Mutating an antibody Fv against a Burkholderiaceae t-SNARE homology protein

The target is a t-SNARE coiled-coil homology domain-containing protein from Burkholderiaceae.

Target sequence: MGTAIADQDEQIDKIAHDTGAPADLVRVQYQETMRALSADASVHDYLSLFVTRRVLAAFRPRRAPQR

Starting Fv, numbered sequentially along each chain: VH: EVQLVESGGGLVQPGGSLRLSCAASGFTFSSSTMNWVRQAPGKGLEWVGEIEGSKYGYTTHYAESVKGRFTISRDDSKNSLYLQMNSLKTEDTAVYYCARLLVQKKSRRGRGEFKSPWGQGTTVTVSS VL: DIVMTQTPLSLSVTPGQPASISCKSSQSLLLSDGKIMLNWVLQKPGQSPQRLIYEASNRDSGVPDRFSGSGSGTDFTLKISRVEAEDVGVYYCMQSYLDPTFGQGTKLEIK

Co-folded model of the target and the binder:
């Protein structure tokens, strides 16, 4: 079980792989989104989920072939 | 005692509009992501869309089958969720449920997770 | 969208015997915080759906311990250790990793 930072790196790499985006750009967006959403420290439910969803949406390639 | 009560269903012609409501009680509505899920007669469950809670900016997402025709909104002061349905098609015929699909975790005050918060459903029939 | 595939689509079980339902997702539902965004939902005849299992293996409040969920990133199983008459209905797996999607459903009947 990794640390919180190590866990983020795994999620960042997974997003980069899934979207084809450069890992460095994904990292910057991930960290900024995490900072923005975690500003209210009293609520941590599903924080990783919502950060992941937002970063995925930001780096999804332009509309893929419809299927 | 979590309760979700849908209303506003009815019979409508293709191309028509209908607005569904969902009244919520027994949980912290404003912090919850709320969903609409539908079930056509004899068929399985189909997610329709969601609206995120206040801390996530009230962002909405929609299934492709309804995008551009349906609009989800909420009024946290009334603990109410809404679904505006425009340009209705016969394939929109279904029972519509409002639901919370993510679990609210226990807080530091010892509040437990809420029971399965699906409503009873409201029926929309789109027919000539 | 994430495609959820259930097997079998129909299951007929003698009372007291175990039952097992499989669900596969088209991509991993695992988050870096360890959460697996997979749920099991039961719809009993004539009723609204009700959640049984959240985060792959956690029973919702009031769900009997004869229900258990397991799985990893893309392969999941719901097991009922001893099927009872009140267990009849349609079981759906549902992912909440992205925009939610449901499996086709598995109809459980008593024979």
């Amino acid at each position: 079980m990794g640390t919180a930072i190590a866990d983020q790196d795994e999620q960042i790499d997974k997003i980069a792989h899934d979207t084809g985006a450069p890992a460095d750009l994904v990292r910057v967006q991930y960290q900024e989104t995490m900072r923005a959403l975690s500003a209210d420290a009293s609520v941590h439910d599903y924080l990783s989920l919502f950060v992941t969803r937002r970063v995925l949406a930001a780096f999804r390639p332009r509309r893929a072939p419809q299927r | 005692e979590v309760q979700l009560v849908e209303s506003g269903g009815g019979l409508v012609q293709p191309g028509g509009s209908l607005r569904l409501s969902c009244a919520a009680s027994g949980f912290t509505f404003s912090s919850s992501t709320m969903n609409w899920v539908r079930q056509a007669p004899g068929k399985g469950l189909e997610w329709v869309g969601e609206i995120e809670g206040s801390k996530y900016g009230y962002t909405t997402h929609y299934a492709e089958s309804v995008k551009g025709r349906f609009t989800i909104s909420r009024d946290d002061s009334k603990n109410s969720l809404y679904l505006q349905m425009n340009s209705l098609k016969t394939e929109d015929t279904a029972v519509y449920y409002c639901a919370r699909l993510l679990v609210q975790k226990k807080s530091r005050r010892g509040r437990g997770e809420f029971k399965s918060p699906w409503g009873q459903g409201t029926t929309v029939t789109v027919s000539s | 969208d994430i495609v959820m595939t259930q097997t079998p689509l129909s299951l007929s079980v003698t009372p007291g015997q175990p039952a097992s339902i499989s669900c596969k997702s088209s991509q991993s539902l695992l988050l870096s915080d360890g959460k697996i965004m997979l749920n099991w939902v039961l719809q009993k005849p004539g009723q609204s759906p009700q959640r049984l299992i959240y985060e792959a293996s956690n029973r919702d409040s009031g769900v009997p311990d004869r229900f258990s969920g397991s799985g990893s990133g893309t392969d999941f199983t719901l097991k009922i250790s001893r099927v009872e008459a009140e267990d009849v209905g349609v079981y759906y797996c549902m992912q909440s990793y992205l925009d939610p999607t449901f499996g086709q459903g598995t109809k459980l009947e008593i024979k």

All structures and binding outcomes here come from computational predictions, not measurements.

1. The first trial mutates VH Tyr56 to Leu, VL Leu31 to His and VL Asp33 to Asn. In the starting design, our initial reference, VH Tyr56 (CDR-H2) lies against target Leu37 and Phe50. In CDR-L1, VL Leu31 touches target Leu49 and Thr52, and VL Asp33 touches target Ser48. For this variant, we'd expect far weaker binding than the reference's. No reliable pose emerges; reduced hydrophobic contact in both loops is a plausible cause.

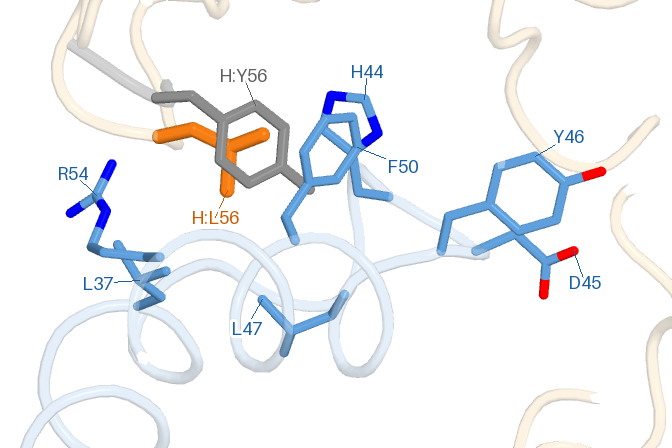
VH Tyr56 to Leu near target Leu37, Phe50 and Arg54, with the old side chain gray, the new one orange and target residues blue. Each close-up shows one of several predicted models, with close polar atoms joined by dashes; the text follows the consensus of the predictions, so the two can differ.

2. Next are VH Tyr56 to Lys, VH Val103 to Pro and VL Ser32 to Ile. VH Val103 (CDR-H3) hydrogen-bonds through its backbone to target Tyr46, and VL Ser32 bonds to the backbone of target Asp7. When you put these in, predicted affinity falls. The lysine still reaches target Phe50 but misses Leu37. Proline and isoleucine keep contact but lose those hydrogen bonds, lacking a backbone NH and a hydroxyl respectively. Any of these losses could contribute.

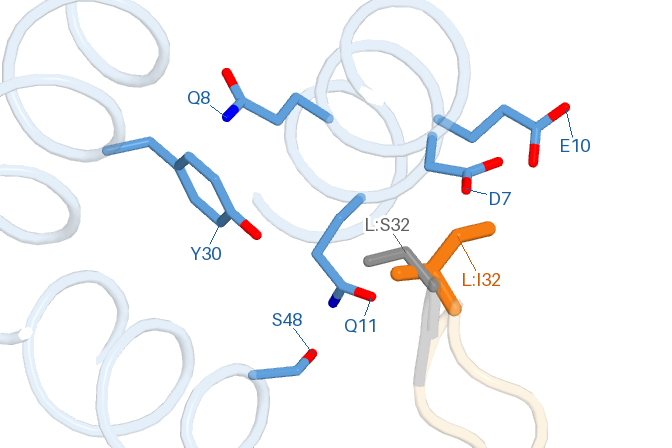
VL Ser32 to Ile beside target Asp7, Gln11 and Ser48.

3. This trial combines VH Thr59 to Asn, VH Leu102 to Asp and VL Leu31 to Val. VH Thr59 only grazes target Arg54, while VH Leu102 (CDR-H3) nestles among target Tyr46, Leu49 and Phe50. The modeling suggests much looser binding than the reference's. The new contacts are uncertain, but a carboxylate on that hydrophobic patch would probably be costly to desolvate.

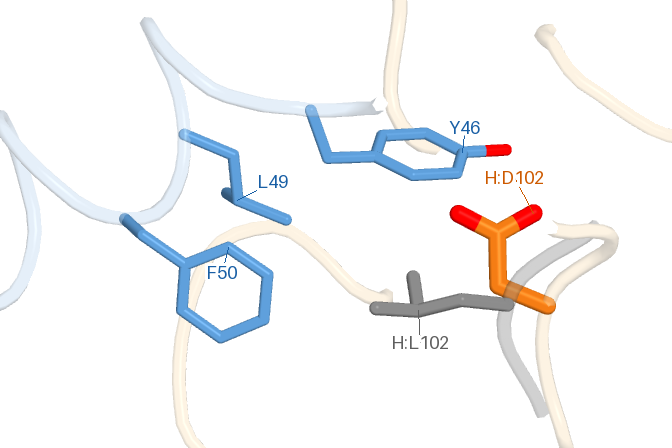
VH Leu102 to Asp, overlaid on the reference pose with target Tyr46, Leu49 and Phe50.

4. VL Asp33 to Phe changes the neighbor of target Ser48, and VL Glu55 to His changes a CDR-L2 residue that hydrogen-bonds to target Tyr46. We'd expect this pair to bind far more weakly than the reference. The Fv cannot be placed with confidence. The phenyl ring may crowd the helix, or histidine may be a poor substitute for the glutamate acceptor.

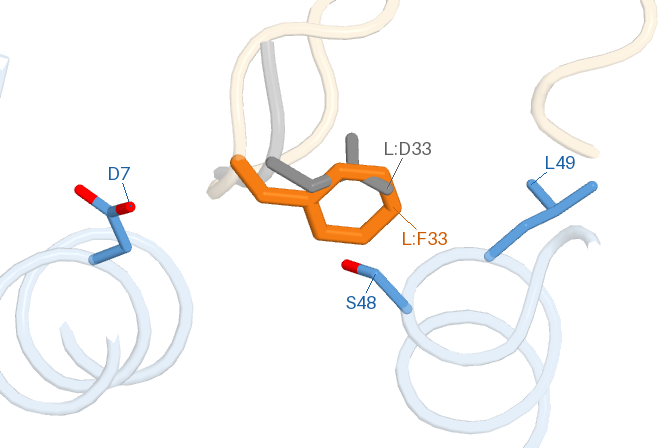
VL Asp33 to Phe, overlaid on the reference pose with target Asp7, Ser48 and Leu49.

5. VH Leu102 to Trp, at the hydrophobic patch, comes with VL Ser96 to Asp, in CDR-L3, where the serine's backbone bonds to target Arg53. With these in the binder, predicted affinity drops sharply. There is no dependable pose to inspect, though tryptophan may simply be too bulky for the leucine's space.

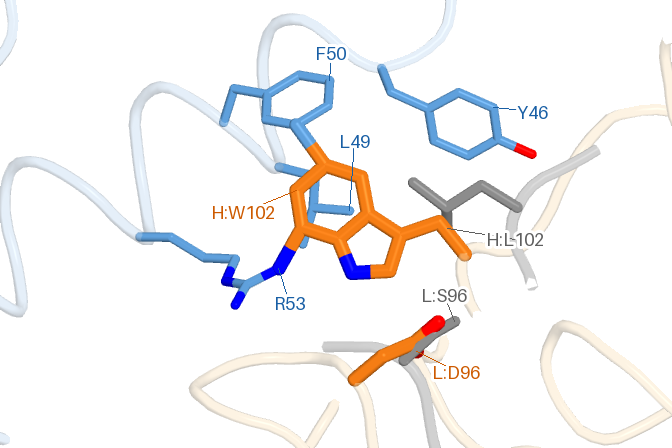
VH Leu102 to Trp and VL Ser96 to Asp with target Tyr46, Leu49, Phe50 and Arg53.

6. Here the mutations are VH Leu102 to His, VH Val103 to Met and VL Tyr97 to Phe. Both VH residues contact target Tyr46, and VL Tyr97 rests on target Thr52. Against the reference, the model points to greatly loosened binding, with no settled geometry. The more polar histidine may suit the patch poorly, but its effect isn't isolated.

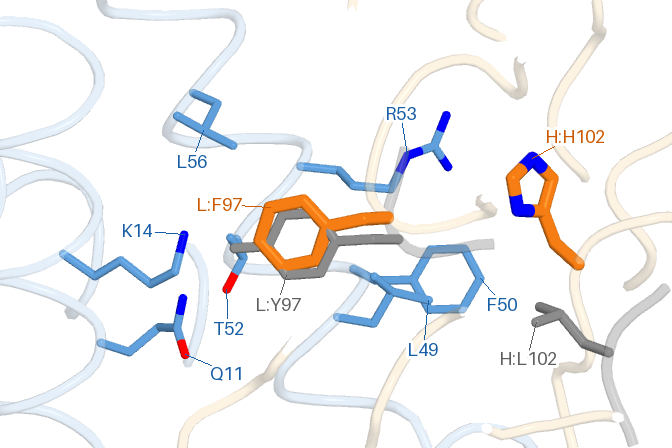
VL Tyr97 to Phe and VH Leu102 to His with target Leu49, Phe50, Thr52 and Arg53.

7. VL Leu31 to Lys and VL Asp33 to Asn alter the CDR-L1 contacts with target Ser48, Leu49 and Thr52. We'd expect binding far below the reference's, and the pose is unresolved. Lysine probably fits the leucine's nonpolar contact badly, although the asparagine, shared with trial 1, could also be responsible.

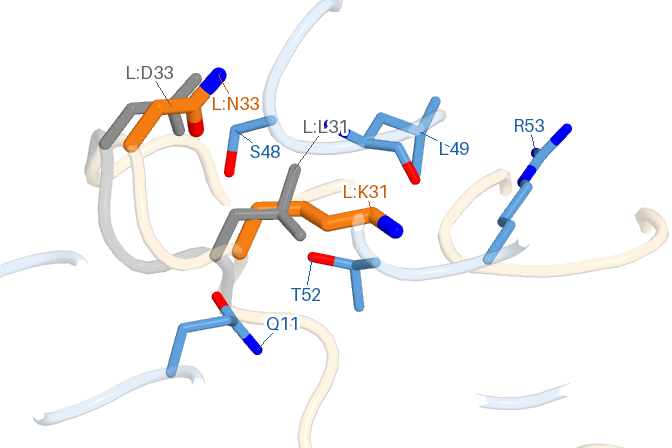
VL Leu31 to Lys and VL Asp33 to Asn, overlaid on the reference pose with target Ser48, Leu49 and Thr52.

8. This trial takes VH Gln104 to Arg, VL Met37 to Leu and VL Leu98 to Ser. The glutamine brushes target Asp45, the methionine sits against target Tyr46 and Leu49, and VL Leu98 touches target Leu56. When you make all three mutations, computed affinity falls steeply. No trustworthy contacts are available; perhaps branched leucine cannot follow the flexible methionine's path.

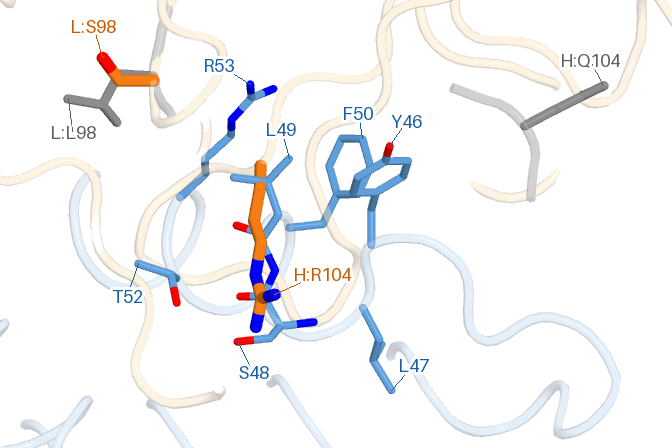
VL Leu98 to Ser and VH Gln104 to Arg, overlaid on the reference pose with target Tyr46, Phe50 and Arg53.

9. VH Leu102 to Arg, VL Glu55 to Arg and VL Ser96 to Tyr replace residues contacting the target's hydrophobic patch, Tyr46 and Arg53, respectively. The modeling suggests a far looser complex than the reference, without a clear orientation. Putting charge on the patch and removing a hydrogen-bond acceptor are both likely liabilities.

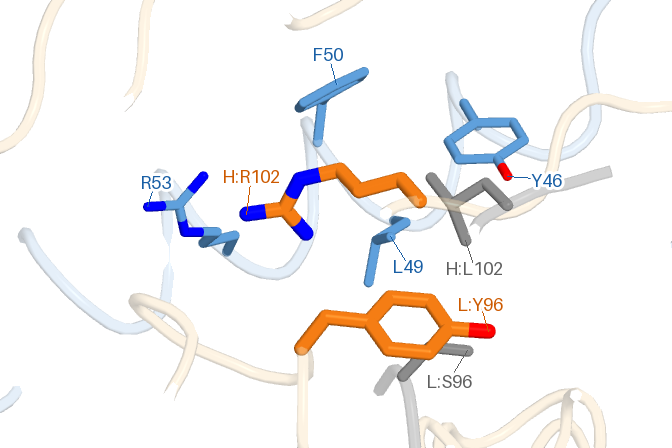
VH Leu102 to Arg and VL Ser96 to Tyr with target Tyr46, Leu49, Phe50 and Arg53.

10. VH Tyr56 to Lys and VH Val103 to Pro return, now with VH Gly110 to Arg, at a CDR-H3 position with no consistent target contact. We'd expect much weaker binding than the reference's. Unlike trial 2, this gives no reliable pose. Contacts don't explain the difference, though replacing glycine might alter the loop's shape.

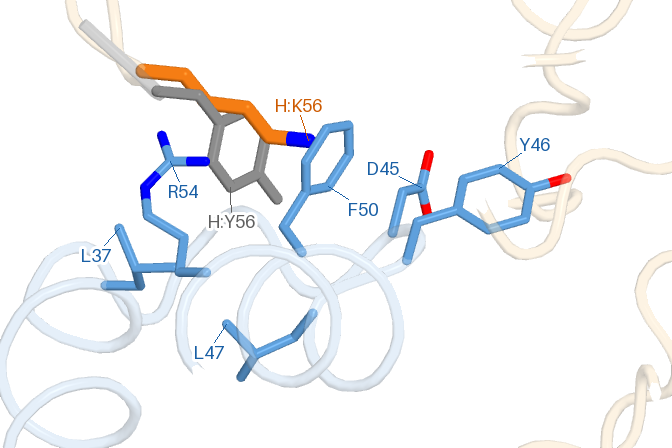
VH Tyr56 to Lys, overlaid on the reference pose with target Leu37, Phe50 and Arg54.

11. VH Tyr56 to Lys is paired with VL Met37 to Leu, changing residues that touch target Leu37 and Phe50, and target Tyr46 and Leu49, respectively. With both in place, predicted affinity falls heavily and the pose is uncertain. Disturbing the hydrophobic surface from both chains may leave too little to anchor the Fv.

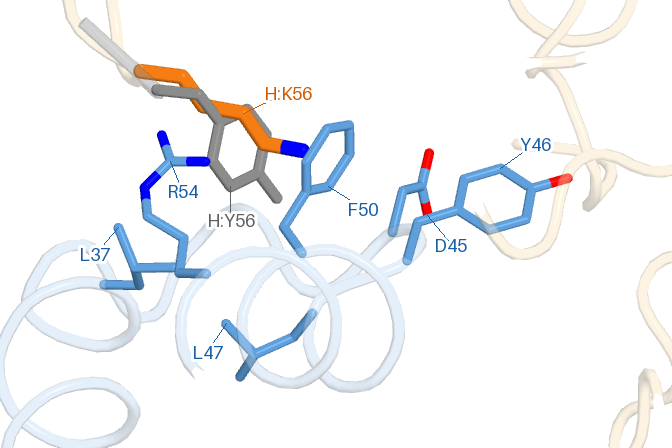
VH Tyr56 to Lys on the reference pose, near target Leu37, Tyr46 and Phe50.

12. This trial combines VH Thr33 to Val, VL Leu98 to Asp and VL Asp99 to Arg. VH Thr33 (CDR-H1) skims target Phe50, VL Leu98 touches target Leu56 and bonds through its backbone to target Arg53, and VL Asp99 has no stable partner. The modeled complex suggests tighter binding, so this becomes the reference. Valine now packs against target Phe50. VL Asp98 loses the backbone bond but stays against target Leu56 and forms a salt bridge with target Arg60, while VL Tyr97 gains contact with target Lys14. The packing and salt bridge plausibly outweigh any repulsion from VL Arg99, which also lies against target Arg60.

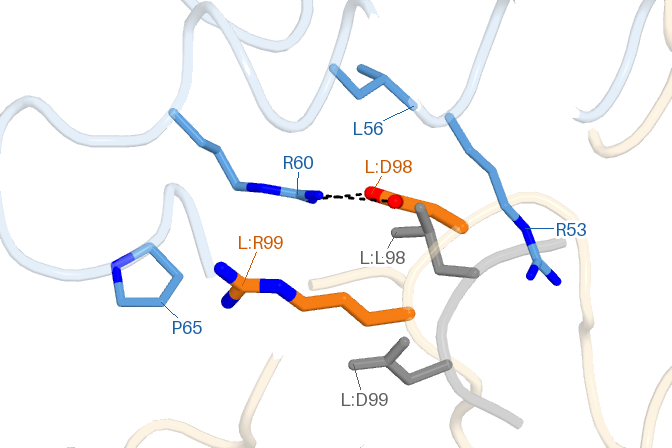
VL Leu98 to Asp and VL Asp99 to Arg with target Arg53, Leu56 and Arg60.

13. Next come VH Leu102 to Ile, VL Leu31 to Gly and VL Asp98 to Glu. Both leucines touch target Leu49, and the aspartate pairs with target Arg60. For this variant, we'd expect far weaker binding than the new reference's. No convincing pose is found. Glycine removes a packing side chain altogether, though the altered branching or reach of the other residues could matter too.

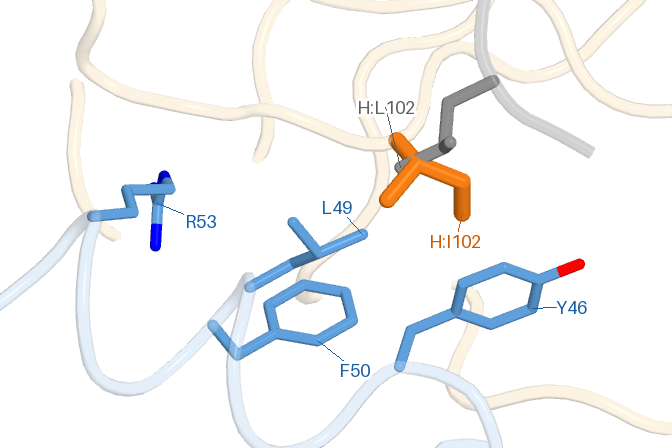
VH Leu102 to Ile among target Tyr46, Leu49 and Phe50.

14. The mutations are VH Val103 to Leu and VL Ser32 to Ala. In the current reference, the valine only grazes target Tyr46, and the serine touches target Asp7 and Gln11 and hydrogen-bonds to target Ser48. When you put these in, predicted affinity rises, and the variant becomes the reference. VH Leu103 packs against target Tyr46, which VH Leu102 relinquishes. Alanine keeps the contacts with target Asp7 and Gln11. The leucine's longer reach may more than offset the lost serine bond.

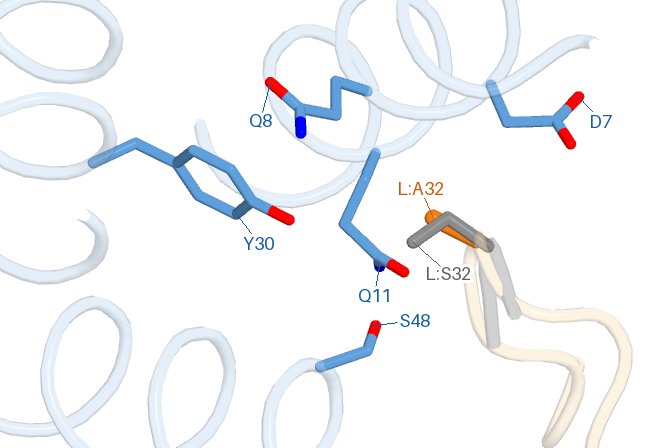
VL Ser32 to Ala beside target Asp7, Gln11 and Ser48.

15. VH Tyr56 to Phe comes with VH Phe114 to Asn. The tyrosine lies against target Leu37, Phe50 and Arg54, while VH Phe114 (CDR-H3) has no persistent target contact. The modeled complex suggests tighter binding than the reference's, and both mutations are kept. VH Phe56 preserves the tyrosine's contacts, so the hydroxyl looks dispensable. VH Asn114 finds no steady partner, and VL Lys35 gains a hydrogen bond to the backbone of target Asp45. Contacts at the mutated sites don't explain the gain.

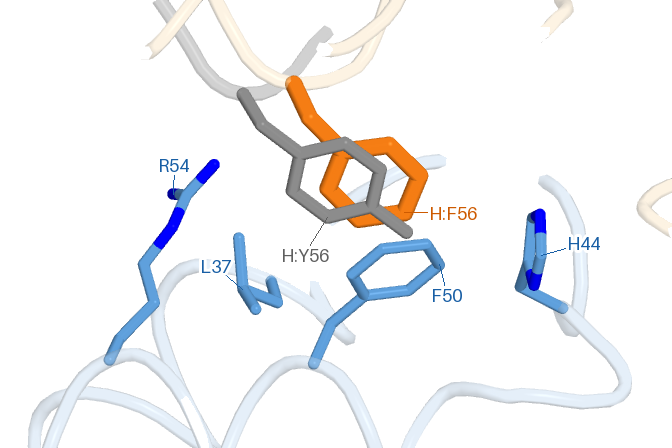
VH Tyr56 to Phe with target Leu37, Phe50 and Arg54.

The best design is the one from trial 15, predicted to bind far better than the start. It carries VH Val33, Phe56, Leu103 and Asn114, with VL Ala32, Asp98 and Arg99.

Final sequence: VH: EVQLVESGGGLVQPGGSLRLSCAASGFTFSSSVMNWVRQAPGKGLEWVGEIEGSKFGYTTHYAESVKGRFTISRDDSKNSLYLQMNSLKTEDTAVYYCARLLLQKKSRRGRGENKSPWGQGTTVTVSS VL: DIVMTQTPLSLSVTPGQPASISCKSSQSLLLADGKIMLNWVLQKPGQSPQRLIYEASNRDSGVPDRFSGSGSGTDFTLKISRVEAEDVGVYYCMQSYDRPTFGQGTKLEIK

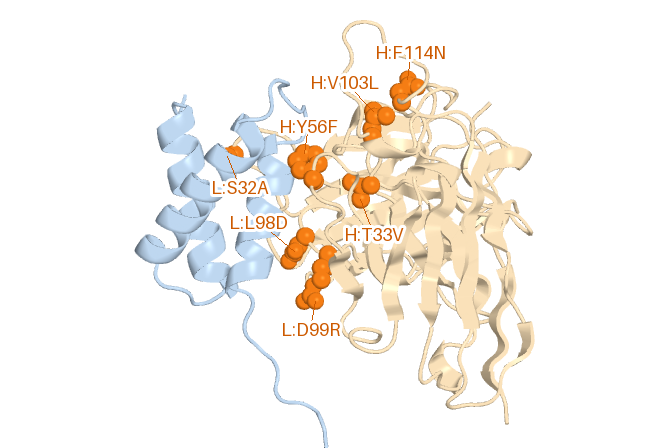
The whole final complex, with the target pale blue, the binder pale orange and side chains that differ from the start as orange spheres.

For this target, the predictions favor nonpolar cover over its Leu37, Tyr46, Leu49 and Phe50: an aromatic ring at VH 56, leucine at VH 102 and VL 31, valine at VH 33 and methionine at VL 37. Leucine at VH 103 and alanine at VL 32 are favored as a pair, although the leucine's contact with target Tyr46 is not evident in the final model.

Around that core, they favor acidic side chains facing the target's arginines: VH Glu50 with target Arg53, VH Glu52 with target Arg54, and VL Asp98 with target Arg60. VL Glu55 supplies a hydrogen bond to target Tyr46.

They argue against replacing VH Leu102, VL Leu31, VL Asp33, VL Met37 or VL Glu55, removing the ring at VH 56, or putting proline at VH 103. Every trial changes more than one residue, so each single-position preference remains an inference.